# Mutating a minibinder against a Holliday junction resolvase

The target is a Holliday junction resolvase from Lactobacillales.

Target sequence: MKITLDIKPKPQSRPRFTRQGRAYEETDMTKWKEYVAYLLRSERLEKIESGPVYIGISFFIWPPLAISKLKTKNPVPNEILETYYVDKRPDLDNYVKAIQDACNEILFKDDGQIAASSSEKLYSLNPRIEIELYKLPKFKQKQAKLSN

Starting binder: QLNVDDLSPATRGLLAEFERLAPKTAPGEASTGEVARFMQVRFRLMRELKRERQKGFERAVEQTFDAVMALVQARL

Every structure here, and every call on whether binding rose or fell, came from computation and went unchecked by experiment.

## Helix 2 and the target's strands

Variant 1 changed the binder's Arg20 to Ser and Phe43 to Asp, and was predicted to be severely damaging relative to the starting design, the initial reference. It could not be placed reliably on the target. Arg20, in helix 1, had made no lasting contact, whereas Phe43, in helix 2, had lain against the target's Gly56, Ile57 and Ser118 through Glu120. Trading that ring for a short acid beside the target's Glu120 was the likelier problem.

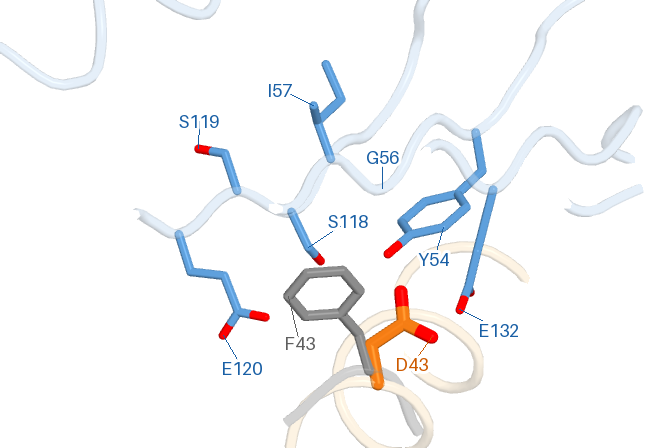
Phe43 to Asp, overlaid on the reference pose near the target's Gly56, Ile57 and Glu120, with the old side chain gray, the new one orange and target residues blue. Here and below, any dashes link polar atoms that lie close in one sampled model; the description keeps to bonds found in a majority of the models.

Variant 2 combined Glu34 to Met, Met39 to Val and Lys50 to Met, and underperformed badly in silico. No dependable complex emerged. Glu34 had no regular partner, and Lys50 had sat near a like charge, the target's Lys2. Met39 had rested on the target's Tyr54 and Tyr134, which a short, branched valine might struggle to reach.

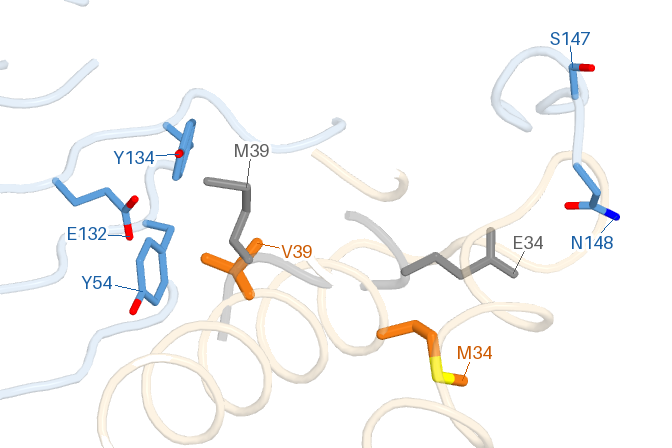
Met39 to Val and Glu34 to Met, with the target's Tyr54, Glu132 and Tyr134.

Variant 3, with Glu34 to Asp, Arg37 to Gln and Gln40 to Asn, was predicted to be tolerated, finishing about level with the reference. Positions 34 and 37 had no persistent contacts before or after. The pose shifted, and Asn40 kept the hydrogen bond to the target's Ser117 backbone while exchanging packing on Tyr54 for a hydrogen bond to Ser118. The starting design remained the reference.

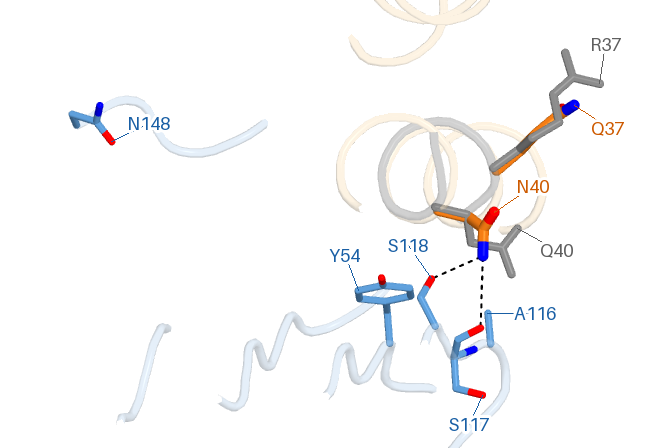
Gln40 to Asn and Arg37 to Gln, with the target's Tyr54, Ser117 and Ser118.

In variant 4, Met39 to Leu and Phe43 to Arg were expected to hurt a great deal. The binding mode became uncertain. Leucine is hydrophobic but may have fitted the target's Tyr54 and Tyr134 less well than flexible methionine. Arginine brought a charge to the patch the phenyl ring had covered, and the target's nearby Glu120 apparently offered no rescue.

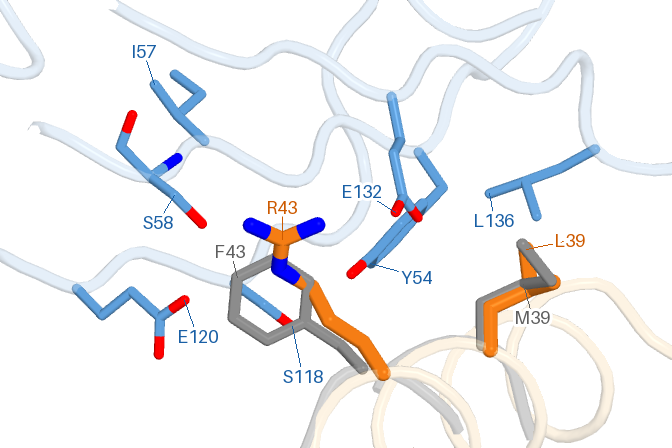
Phe43 to Arg and Met39 to Leu, superimposed on the reference pose with the target's Tyr54, Ile57 and Glu120.

## Around the target's Tyr85, Tyr134 and Pro137

Variant 5 made Ser31 to Thr and Arg44 to Lys, and outperformed the reference in silico. Loop residue 31 only grazed the target's Pro137 in either form, and neither residue at 44 held a consistent contact. The contacts did not explain the gain. Both mutations went into the new reference.

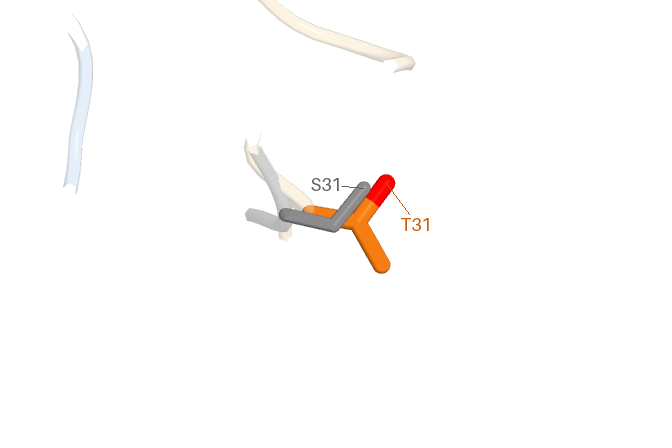
Ser31 to Thr, with no target residue near enough to be drawn.

Variant 6 carried Gln40 to Ser, Glu48 to Asp and Arg51 to Met, and was expected to be a much stronger binder. Ser40 gave up the hydrogen bond to the target's Ser117, and Asp48 the one to Tyr85, leaving both in only light contact. Met51 still packed on the target's Thr83 and Tyr85, without arginine's hydrogen bond to the Thr83 backbone.

The pose also moved. The binder's Lys44 now hydrogen-bonded to the target's Tyr85, Met39 reached the target's Leu136, and Thr32 switched its packing from Leu136 to Pro137. Since the mutated residues themselves lost hydrogen bonds, the benefit may have come from this reseating. The variant became the reference.

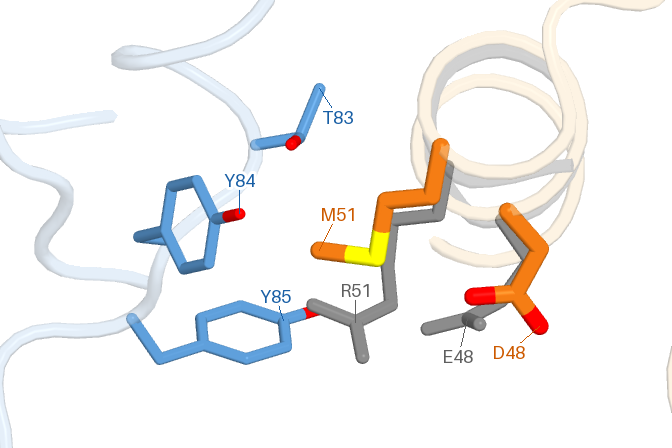
Arg51 to Met and Glu48 to Asp, with the target's Thr83, Tyr84 and Tyr85.

Variant 7, Thr31 to Val with Phe65 to Tyr, was far inferior by the score. Position 31 had no stable contact either way. In helix 3, Tyr65 stayed against the target's Tyr134 and added a hydrogen bond to Glu132. However, the binder's Thr32 lost its hydrogen bond to the target's Pro137, Val35 left the target's Leu136, and Lys44 released the target's Tyr85. The new bond apparently could not offset those losses.

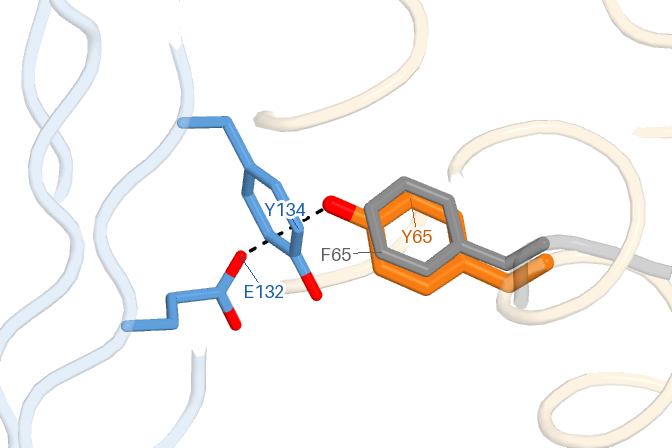
Phe65 to Tyr, with the target's Glu132 and Tyr134.

Variant 8 brought together Thr32 to Ile, Lys44 to Arg and Arg47 to Asn, and was predicted to be highly damaging. The model found no convincing placement. Isoleucine lacks the hydroxyl with which Thr32 could bond to the target's Pro137 backbone, and Lys44 had bonded to the target's Tyr85. Arg47 had packed on the target's Tyr85, Glu120 and Leu122 and formed a salt bridge with Glu120, a job for which asparagine has neither the length nor the charge.

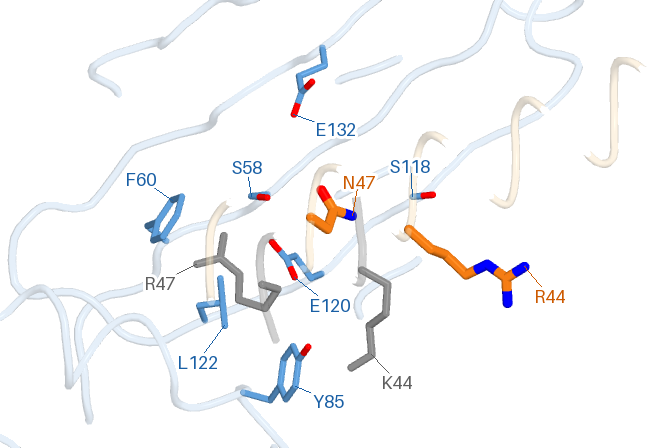
Arg47 to Asn and Lys44 to Arg, overlaid on the reference pose with the target's Tyr85, Glu120 and Leu122.

With Arg47 to Pro and Leu76 to Lys, variant 9 was expected to be a far weaker binder. Its position on the target was unresolved. Proline could not replace the salt bridge to the target's Glu120 and probably distorted helix 2. The binder's terminal Leu76 had nestled against the target's Lys135, Leu136 and Pro137, an unpromising place for another positive charge.

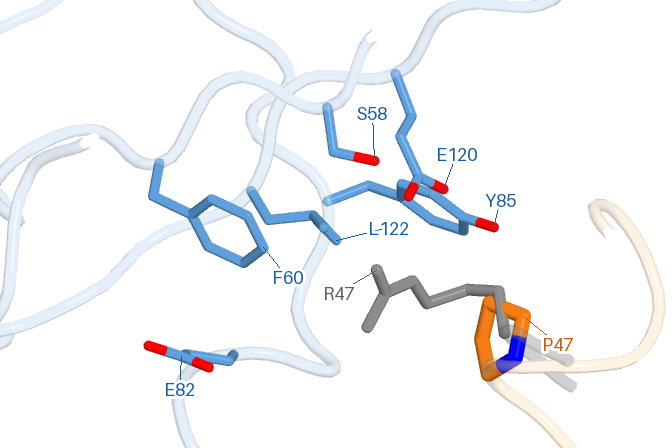
Arg47 to Pro, placed on the reference pose with the target's Tyr85, Glu120 and Leu122.

Variant 10 restored two original residues, Ser40 to Gln and Met51 to Arg, and was superior by the score. Gln40 regained the hydrogen bond to the target's Ser117 backbone. Arg51 kept the packing on the target's Thr83 and hydrogen-bonded to Tyr85. These bonds plausibly outweighed the costs: the binder's Lys44 and Arg47 lost touch with the target's Tyr85, Ala36 eased off the target's Leu136, and Glu58 approached the target's similarly charged Glu79.

This became the reference. It differed from variant 5 only by Glu48 to Asp, which pointed to that mutation as the source of the net predicted gain, although Asp48's own slight contact did not show why.

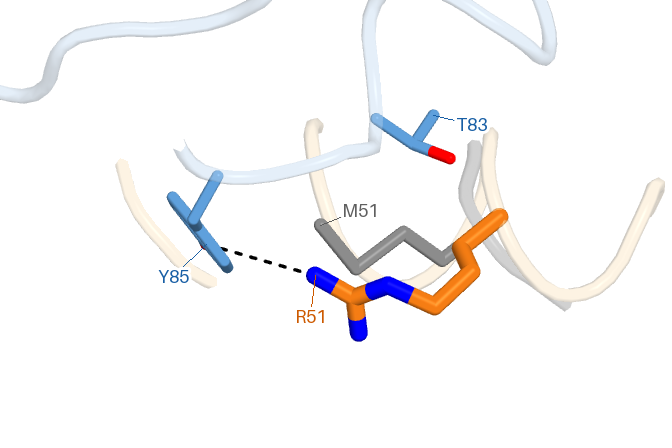
Met51 to Arg, with the target's Thr83 and Tyr85.

## The patch around the target's Gly56 and Glu120

Variant 11 paired Phe43 to Met with Met69 to Gln, and underperformed the reference in silico. Met43 still touched the target's Gly56, Ser118 and Glu120 but missed Ile57 and Ser119, suggesting that a slim chain covered this surface less well than a flat ring. Gln69, in helix 3, stayed on the target's Tyr134. Elsewhere, Gln40 picked up packing on the target's Tyr54, while Arg51 lost its bond to the target's Tyr85.

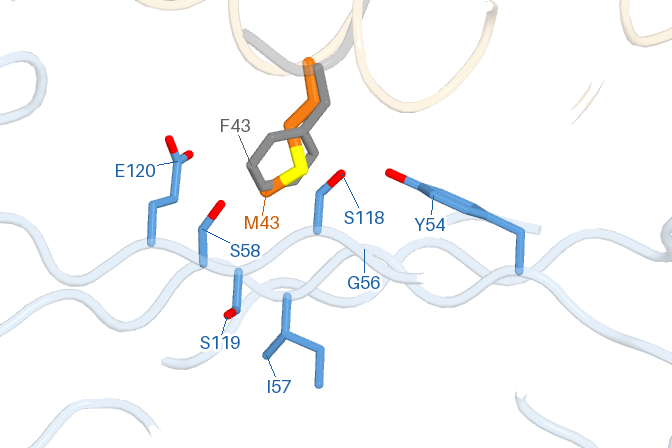
Phe43 to Met, with the target's Gly56, Ile57, Ser118, Ser119 and Glu120.

In variant 12, Arg42 to Gln and Phe43 to Tyr were expected to hurt substantially. Gln42 escaped the like charge of the target's Lys2 but forfeited the salt bridge to Glu132. Tyr43 hydrogen-bonded to the target's Ser58 and the Ile57 backbone, yet no longer packed on Ile57 or Ser119. The binder's Arg51 again let go of the target's Tyr85. Burying a hydroxyl means stripping water from it, so the new bonds may have returned little.

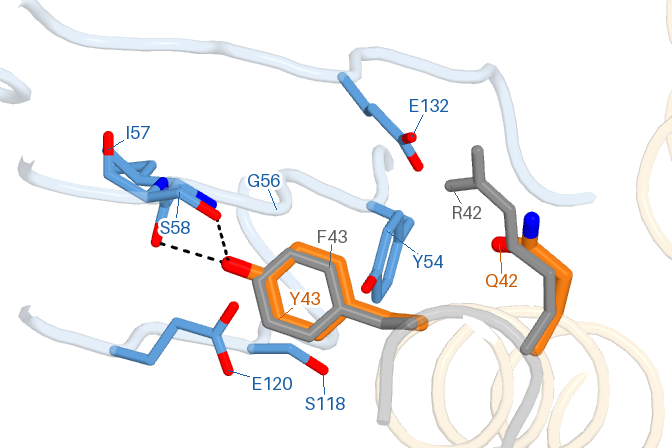
Phe43 to Tyr and Arg42 to Gln, with the target's Ile57, Ser58, Glu120 and Glu132.

Variant 13 introduced Glu29 to Tyr, Ala36 to Ser and Arg47 to Glu, and was markedly inferior by the score. No trustworthy complex was modelled. Glu29 had no enduring contact, and Ala36 only brushed the target's Ala116 and Leu136. Arg47 had by now been bonding to the target's Ser58, packing on Thr83 and Leu122, and pairing with Glu120. Reversing its charge probably turned that attraction into repulsion.

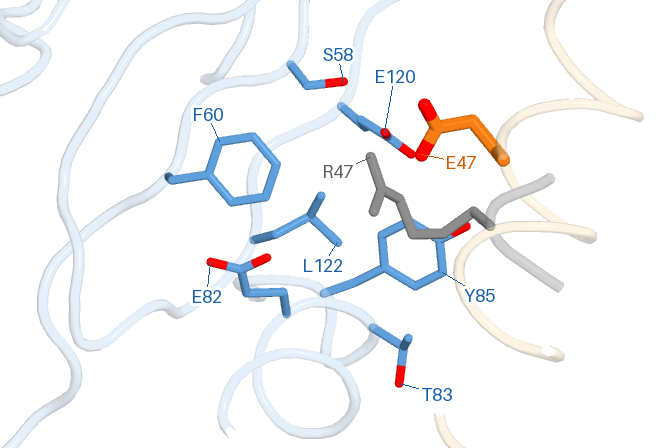
Arg47 to Glu, superimposed on the reference pose with the target's Ser58, Glu120 and Leu122.

Variant 14, with Val35 to Ser, Phe43 to Pro and Arg51 to Asn, fell far short of the reference in silico. It also lacked a credible pose. Serine shrank the nonpolar contact with the target's Leu136 and Pro137, proline removed the central ring and risked kinking helix 2, and asparagine was probably too short for the target's Thr83 and Tyr85. Any of these could have contributed.

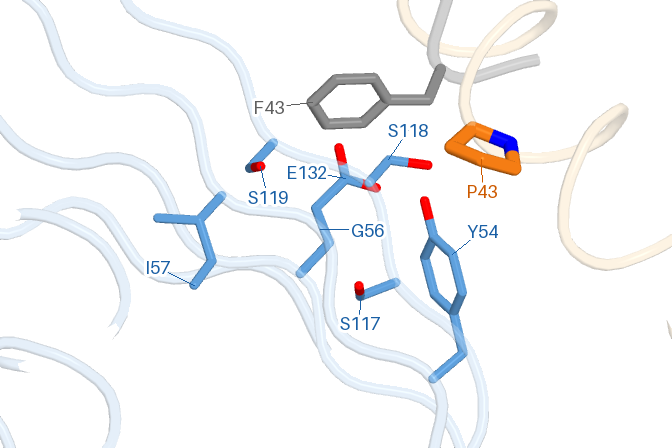
Phe43 to Pro, overlaid on the reference pose with the target's Gly56, Ile57, Ser118 and Ser119.

## Near the target's Lys135, Glu79 and Lys2

Variant 15 made Thr32 to Phe and Gln73 to Glu, and was expected to be a weaker binder. Phe32 lay on the target's Pro137 and Lys138 but could not keep threonine's hydrogen bond to the Pro137 backbone. Glu73, in helix 3, only skimmed the target's Tyr134 and Lys135, where glutamine had packed and bonded to the Lys135 backbone. Both mutations removed a side-chain donor that a backbone carbonyl could use, a plausible reason for the drop. Val35 also slipped off the target's Leu136.

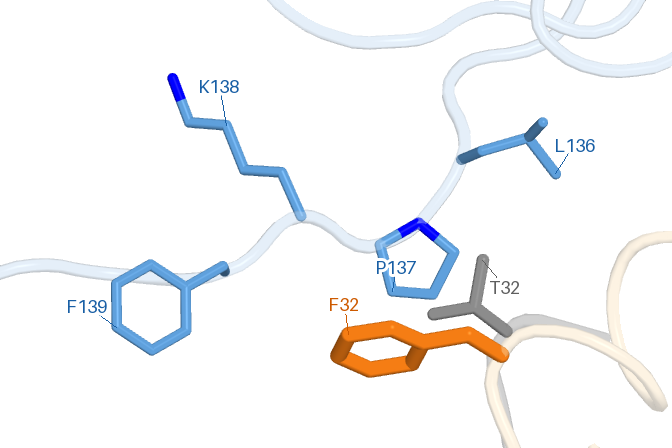
Thr32 to Phe, with the target's Leu136, Pro137, Lys138 and Phe139.

For variant 16, Arg53 to Gln and Lys55 to Leu were predicted to be very damaging. In the loop before helix 3, Gln53 packed on the target's Ile80 as arginine had. Leu55 lost the salt bridge to the target's Glu79, making it the more obvious suspect. The binder's Asp66 also parted from the target's Lys2, and Gln73 from the target's Tyr134, though Arg51 gained packing on the target's Tyr85.

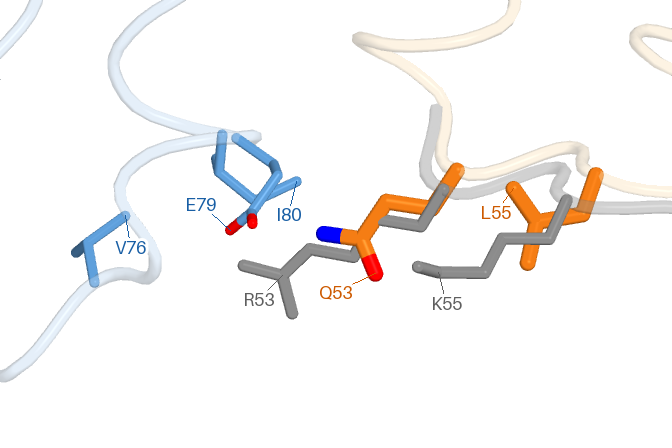
Arg53 to Gln and Lys55 to Leu, with the target's Val76, Glu79 and Ile80.

Variant 17 combined Phe43 to Tyr, Glu62 to Met and Asp66 to Ser, and was expected to hurt. Both helix 3 acids had formed salt bridges with the target's Lys2, and neither replacement held a contact. Tyr43 again bonded to the target's Ile57 and Ser58, and now touched Glu132, but gave up packing on Ile57 and Ser119. Arg51 lost its bond to the target's Tyr85. The decline was smaller than in variant 12, hinting that Arg42 mattered more than these acids.

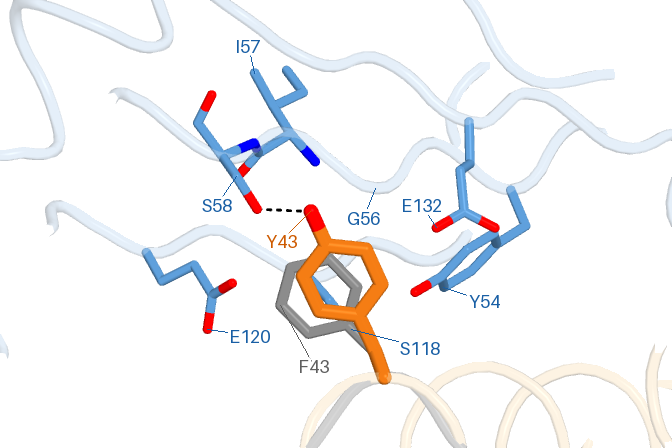
Phe43 to Tyr, with the target's Gly56, Ile57, Ser58, Glu120 and Glu132.

## What this target wants from a binder

Variant 10 was the best overall, with a confidently modelled interface and much stronger predicted binding than the start. Its net mutations were Ser31 to Thr, Arg44 to Lys and Glu48 to Asp.

Final binder: QLNVDDLSPATRGLLAEFERLAPKTAPGEATTGEVARFMQVRFKLMRDLKRERQKGFERAVEQTFDAVMALVQARL

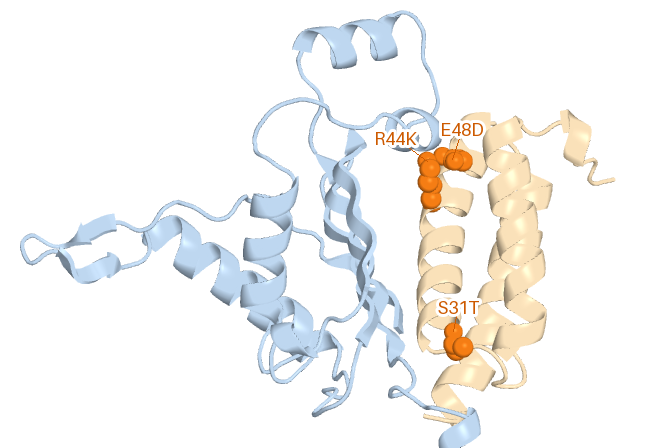
The whole final complex, with the target pale blue, the binder pale orange and side chains that differ from the start as orange spheres.

No variant changed just one residue, so most preferences for individual positions were inferences. The predictions favored a hydrophobic core along helix 2: Phe43 over the target's Gly56, Ile57 and Ser118 through Glu120, Met39 against its Tyr54, Tyr134 and Leu136, and Val35 on its Leu136 and Pro137. The binder's Phe65, Met69 and Leu76 extended this packing along the target's Tyr134 through Pro137.

Around that core, they favored complementary charges: Arg47 for the target's Glu120, Arg42 for its Glu132, Lys55 for its Glu79, and Glu62 and Asp66 for its Lys2. They also favored hydrogen-bond donors, with Thr32 and Gln73 facing the target's Pro137 and Lys135 backbone, and Arg51 facing its Tyr85. Position 40 was more forgiving, accepting Gln, Asn or Ser. At the margins, they preferred the shorter acid at 48 and the pairing of Thr31 with Lys44.

The predictions argued against replacing Phe43 or Arg47, putting branched residues at 39, removing the hydroxyl at 32, placing proline within helix 2, or swapping either core phenylalanine for tyrosine to gain a hydrogen bond.